# Side-chain changes in a nanobody against a GYD domain protein

The target is a GYD domain-containing protein from Chloroflexota: MPKYVTLFNFTSQGITEVKTSPGRMKAAKEGIEALGGTMTEFLVTMGRYDGVVSYELPDDETAAMFLLKTGALGFVSTETMRAFDVDEFEGITDKI

The starting nanobody, numbered sequentially along its chain, is: QVQLVESGGGLVQAGGSLRLSCAASGRISSIDGMGWFRQAPGKEREFVAAINWINDRPYYADSVKGRFTISRDNAKNTVYLQMNSLKPEDTAVYYCAALDFYEDSDGNPVMEPYWGQGTQVTVSS

Predicted structure:
């Protein structure tokens, strides 16, 4: 199943309503599950980004739709990367 | 609010088949996808199958690929799970889930997952 890493920052609305963000994190986790995926890690961070989310979704189209719909909620802006774990990456390098 | 009602569970012999149904009612026009999960006693809930609401594309856990088929009936707002070649390890409570995007009473957009009550599937050896 495809893996993704998303870096996010709170928008002005997101930081104004930051006290409700734990509930939105739970909803995001359960939403990913309802789409056939899994959230492997969710961390709130300090620095350039406000958080990082590692997750799996069944394909790129589902991931794109989820990211667009969650972005349209207006609480975060995101950068998303397709990711590979060490075993998957070994499989890629074996074919070079 | 969305309500999900599962049906079609029961007792079946190993190698047999069952067809689960999940009917959605209430505010259903904003549902973006539906899936099936299962939970065996003493285990965590695990993904079984989901269907992409855009193109009706199915997704399956590796443990059920080739044996289970998910489908959707748009006219009835119902999702089905056809379970073939059932094994004792398929014994679990099967839950339907849906993902809803809507506006709350203040007009703010919300993302909310919904779960059905579950239906028991028991596969005897």
């Amino acid at each position: 199943m495809p893996k993704y890493v998303t870096l996010f920052n709170f928008t002005s609305q997101g930081i104004t309503e930051v006290k409700t963000s734990p509930g939105r994190m739970k909803a995001a986790k359960e939403g990913i599950e309802a789409l056939g995926g899994t959230m492997t890690e969710f961390l709130v961070t300090m620095g350039r980004y406000d958080g990082v989310v590692s997750y799996e979704l069944p394909d790129d189209e589902t991931a794109a739709m989820f990211l667009l719909k969650t972005g349209a909620l207006g609480f975060v802006s995101t950068e998303t990367m397709r990711a590979f774990d060490v075993d998957e990456f070994e499989g890629i390098t074996d074919k070079i | 609010q969305v309500q999900l009602v599962e049906s079609g569970g029961g007792l079946v012999q190993a190698g047999g088949s069952l067809r689960l149904s999940c009917a959605a009612s209430g505010r259903i026009s904003s549902i973006d996808g539906m899936g099936w999960f299962r939970q065996a006693p003493g285990k965590e809930r695990e993904f079984v199958a989901a269907i992409n609401w855009i193109n009706d594309r199915p997704y399956y856990a590796d443990s059920v690929k080739g044996r289970f088929t998910i489908s959707r009936d748009n006219a009835k707002n119902t999702v089905y799970l056809q379970m073939n070649s059932l094994k004792p390890e398929d014994t679990a409570v099967y839950y339907c889930a849906a993902l809803d995007f809507y506006e709350d009473s203040d007009g703010n957009p919300v993302m909310e997952p919904y779960w059905g009550q579950g239906t028991q599937v028991t596969v005897s050896s």

All structures and binding outcomes here are computed predictions, not measurements.

## CDR1 and CDR2 around target residues 34–36 and 58–62

The first candidate, G35L in CDR1, is predicted to destabilize the complex greatly. The binder's G35 only grazes target A34, and with leucine there is no reliable pose to inspect. Glycine has no side chain, so its light contact may conceal a tight space.

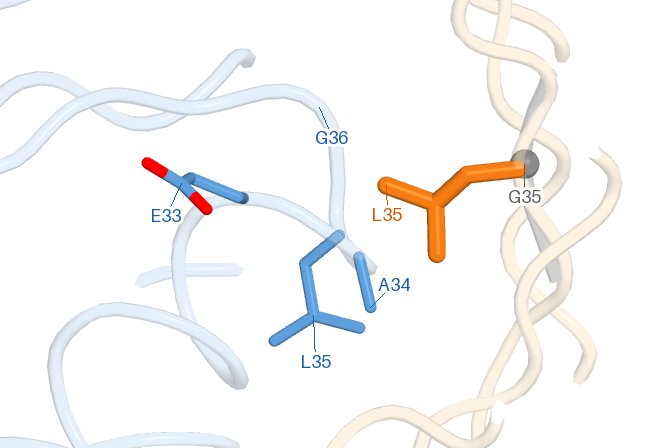
G35L on the earlier design's pose near target E33, A34, L35 and G36, with the old side chain gray, the new one orange and target residues blue. Each close-up shows one of several predicted models, with close polar atoms joined by dashes; some don't hold up in repeat predictions, and the text doesn't count them.

With N52L in CDR2, predicted affinity is much lower. The original asparagine brushes target T62, while the variant cannot be placed with confidence. Leucine is similar in size but lacks the amide, which suggests that polarity matters here.

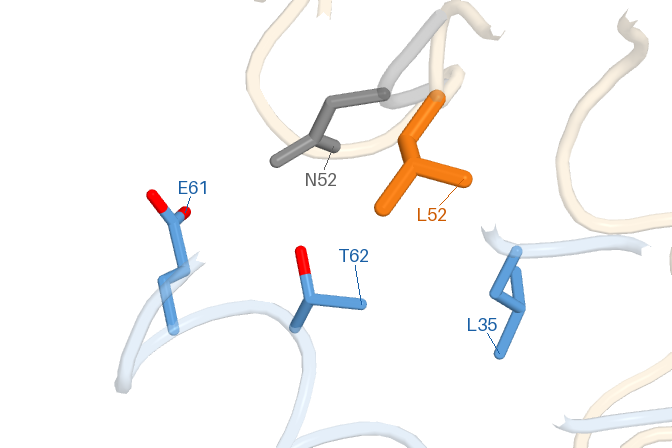
N52L on the earlier design's pose, near target L35, E61 and T62.

G35R also gives a much lower predicted affinity, and no dependable pose replaces glycine's light touch on target A34. Since a charged and a hydrophobic side chain fare alike, the likely problem is bulk or the loss of glycine's backbone freedom.

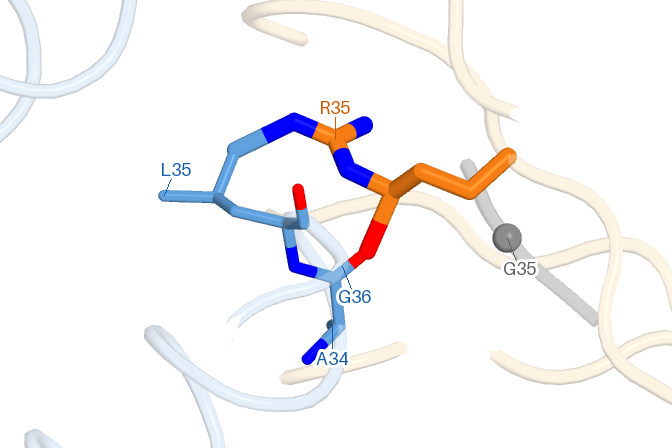
G35R beside target A34, L35 and G36.

A50M in CDR2 is predicted to destabilize the complex. Alanine lightly touches target A34, L35 and G36, where a helix ends. The methionine variant's placement is uncertain, but a longer side chain may hold the two surfaces apart.

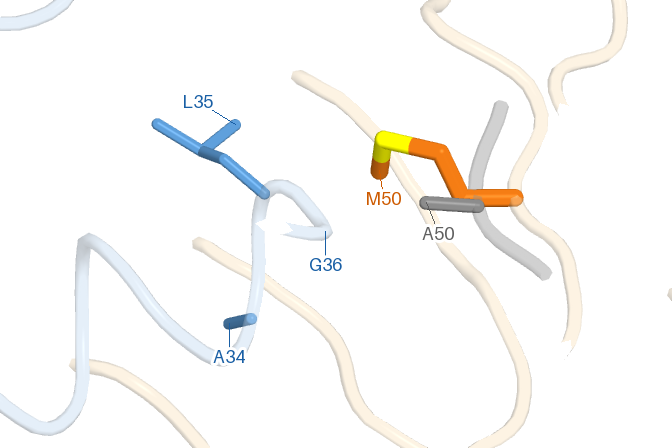
A50M facing target A34, L35 and G36.

Predicted affinity is lower for Y59L, also in CDR2. The tyrosine rests against target P58 and hydrogen-bonds to target D59. Leucine has neither the flat ring nor the hydroxyl, which may be why the variant finds no convincing pose.

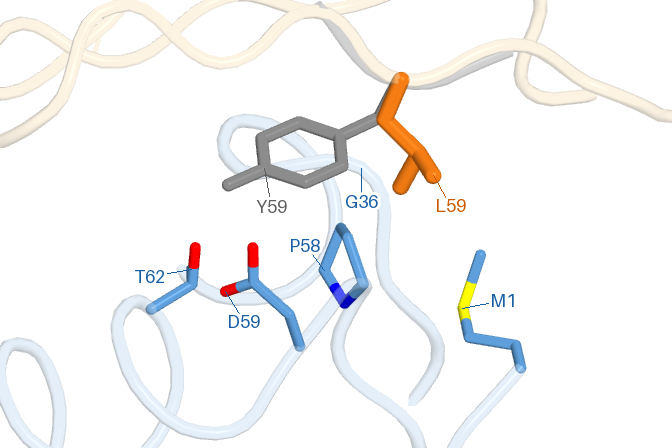
Y59L on the earlier design's pose, near target M1, G36, P58, D59 and T62.

## CDR3 and the target's helices

L99W is predicted to destabilize the complex. The binder's leucine nestles among target G31, L35 and F66, a hydrophobic patch spanning two helices. Tryptophan yields no trustworthy pose, perhaps because its rigid double ring is too large for the space.

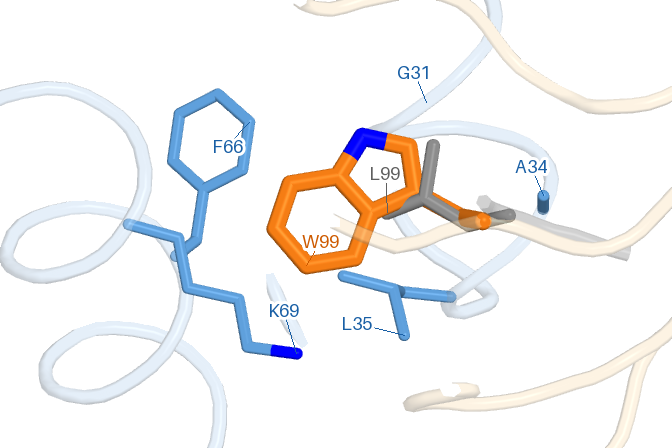
L99W among target G31, A34, L35, F66 and K69.

For N108R, predicted affinity is higher, and this candidate becomes the best design so far. Neither asparagine nor arginine touches the target consistently, so their contacts do not explain the gain. An effect on loop shape or overall charge is possible. The following candidates carry R108.

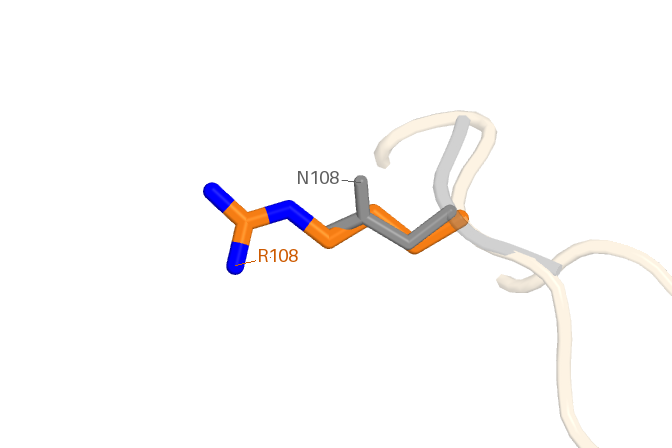
N108R with the old binder laid onto the new pose, and no target residue close enough to draw.

## CDR1 and CDR2 beside target L35

G33Y in CDR1 is predicted to destabilize the complex severely. The binder's G33 just reaches target A34 and L35, and the tyrosine variant has no reliable pose. The ring may simply have nowhere to go.

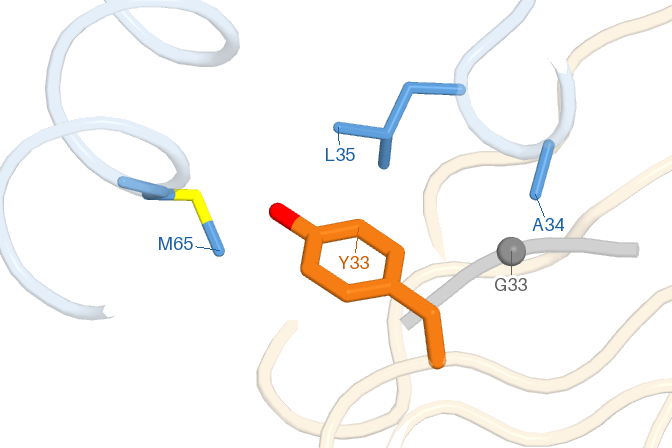
G33Y near target A34, L35 and M65.

Predicted affinity is much lower with G33M too. Even this slimmer, flexible side chain trades glycine's faint contacts for an uncertain placement. Position 33 probably needs either very little volume or a backbone shape that glycine permits.

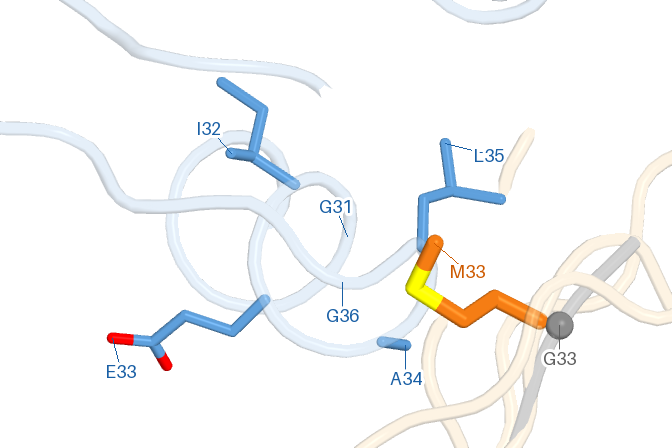
G33M on the earlier design's pose, along target residues G31 to G36.

N52L, now combined with the inherited R108, again gives a far lower predicted affinity. In the best design so far, N52 lies against target L35 and hydrogen-bonds to its backbone. Leucine cannot make that bond, a plausible reason why the pose is again unresolved.

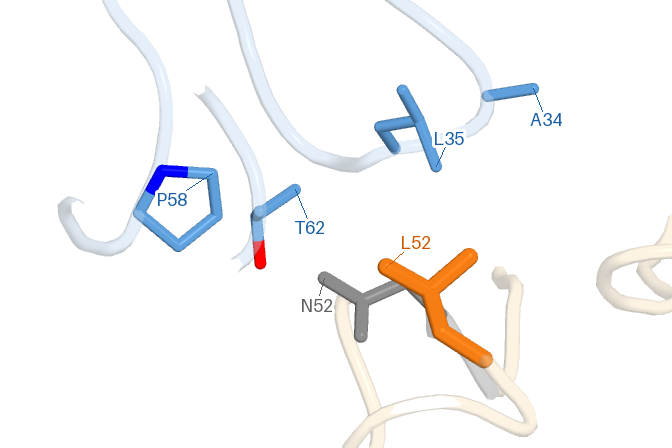
N52L near target A34, L35, P58 and T62.

## CDR3 along target residues 27–31 and 66–73

F101R is predicted to destabilize the complex. Phenylalanine lies across target F66, K69 and T70, whereas arginine only skims A72 and L73. The binder's P113 also loses contact with target A27. An aromatic ring probably suits F66 and the hydrocarbon stem of K69 better than another positive charge does.

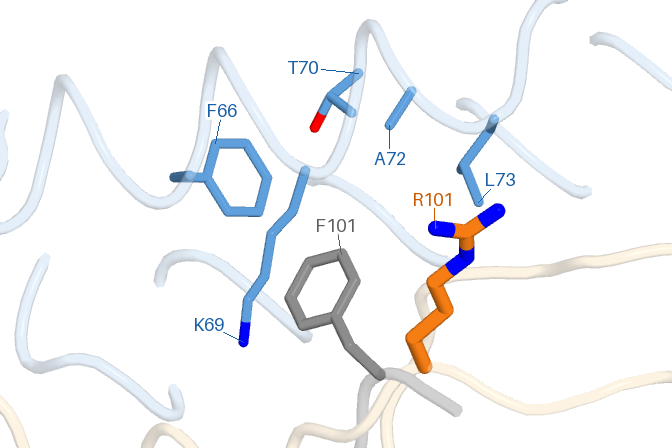
F101R beside target F66, K69, T70, A72 and L73.

With P113V, predicted affinity is much higher, making this the best design so far. Proline contacts target A27 and E30, while valine keeps only E30, so added contact at this position is not the explanation. Releasing proline's backbone constraint may let CDR3 settle better while retaining a compact side chain. Both R108 and V113 carry forward.

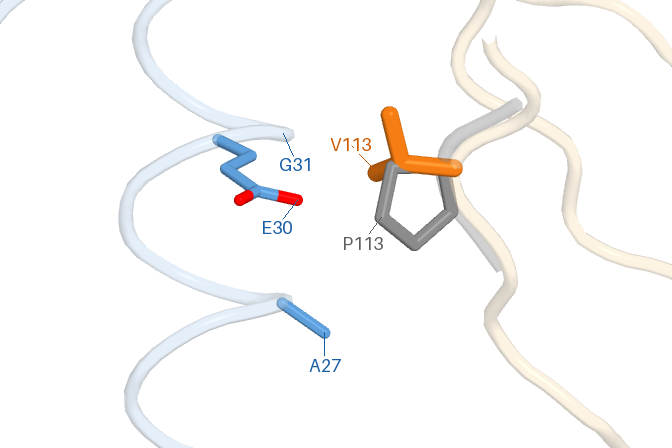
P113V next to target A27, E30 and G31.

## CDR2 around target residues 59–65

N55L is predicted to destabilize the complex strongly. Asparagine hydrogen-bonds to target D59, whereas leucine leans on E61 and M65. The interface rearranges too: binder R57 gains a salt bridge to target D59, F37 meets target A34, and F47 moves from target E33 to G36. Meanwhile, binder D32 and A50 lose target M65 and A34, respectively. The new contacts apparently do not compensate for what is lost.

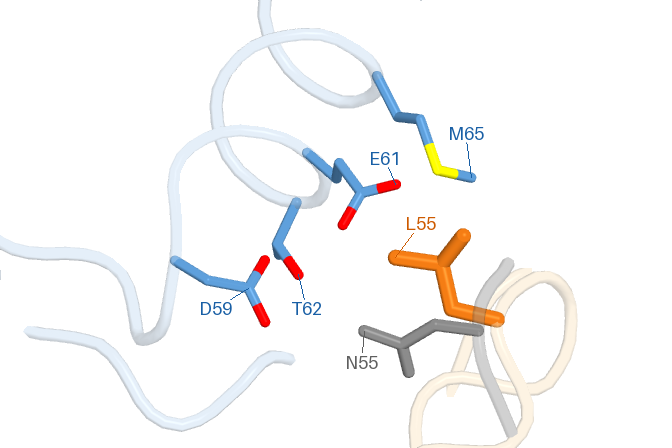
N55L with the old binder laid onto the new pose, near target D59, E61, T62 and M65.

N52V lowers predicted affinity. Valine touches target T62, giving up asparagine's packing and backbone hydrogen bond at target L35. Binder F37 and F47 shift as they do with N55L, and N55 gains a hydrogen bond to target E61, but A50 and L99 lose target A34 and G31, respectively. Together with N52L, this suggests that the amide helps seat CDR2.

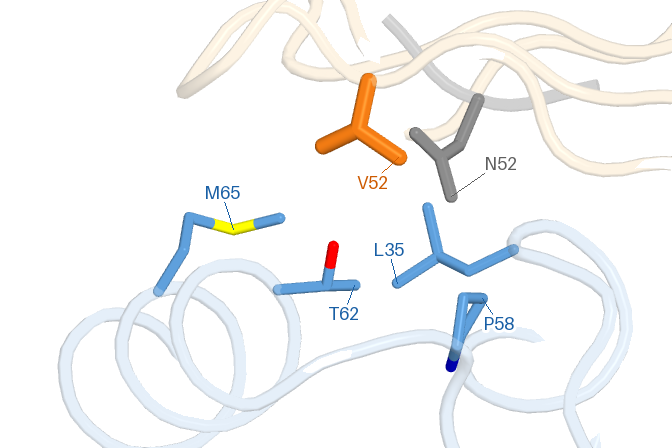
N52V near target L35, P58, T62 and M65.

Predicted affinity is far lower with I54E. Isoleucine sits against target E61 and M65, while glutamate makes no lasting contact. Although binder D32 gains packing against target K69, A50 loses target A34 and N52 loses its hold on target L35. Glutamate is probably repelled by E61 and is a poor partner for the nonpolar M65.

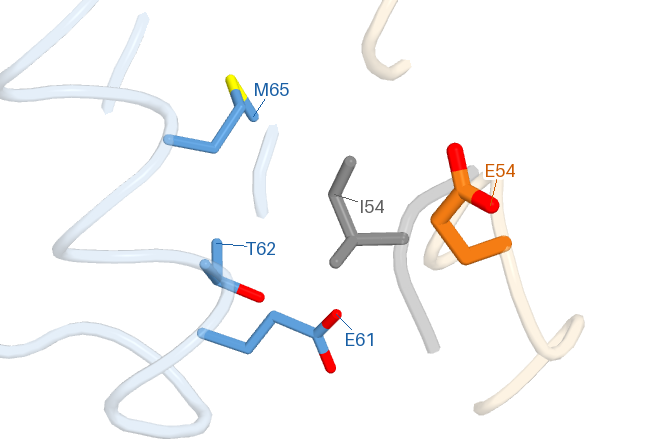
I54E facing target E61, T62 and M65.

## The base of CDR3 and target E30

V113H is predicted to destabilize the complex substantially. Histidine keeps valine's contact with target E30 and adds G31, but binder L99 loses target F66 and W115 loses its hydrogen bond to E30. The larger ring may displace neighboring interactions that matter more than its own.

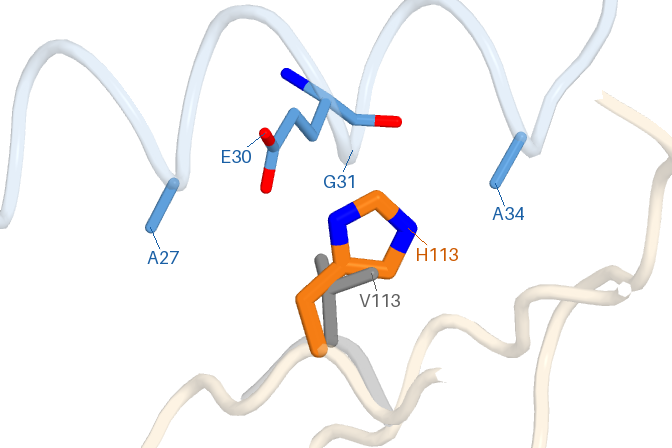
V113H near target A27, E30, G31 and A34.

## The whole interface

The best design overall is N108R+P113V, with a confidently modelled interface and much higher predicted affinity than the start: QVQLVESGGGLVQAGGSLRLSCAASGRISSIDGMGWFRQAPGKEREFVAAINWINDRPYYADSVKGRFTISRDNAKNTVYLQMNSLKPEDTAVYYCAALDFYEDSDGRPVMEVYWGQGTQVTVSS

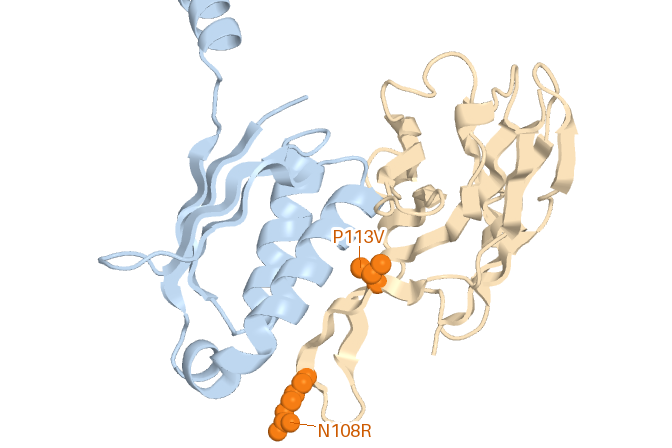
The final complex, with the target pale blue, the binder pale orange and the side chains that differ from the start as orange spheres.

The predictions favor a largely hydrophobic CDR3 against the target's helices: leucine at 99 for target G31, L35 and F66, and phenylalanine at 101 for F66, K69 and T70. Binder P109 and M111 extend this surface toward target L73 and A27, though neither is varied here. Compact valine is preferred to proline or histidine at 113. Arginine is favored at 108 for reasons that remain unclear.

In CDR2, they favor asparagines at 52 and 55 to hydrogen-bond with the target's L35 backbone and D59, nonpolar isoleucine at 54 against M65, and tyrosine at 59 against P58. The final model also has salt bridges from binder D32 to target K69 and from R45 to target E30, which W115 hydrogen-bonds as well. These positions are untested, and R45 sits near the like-charged target K26.

Above all, the predictions favor keeping binder G33, G35 and A50 small where they face target residues 34–36. They argue against extra bulk there or at 99 and 113, hydrophobic replacements for the CDR2 asparagines, negative charge at 54 and positive charge at 101.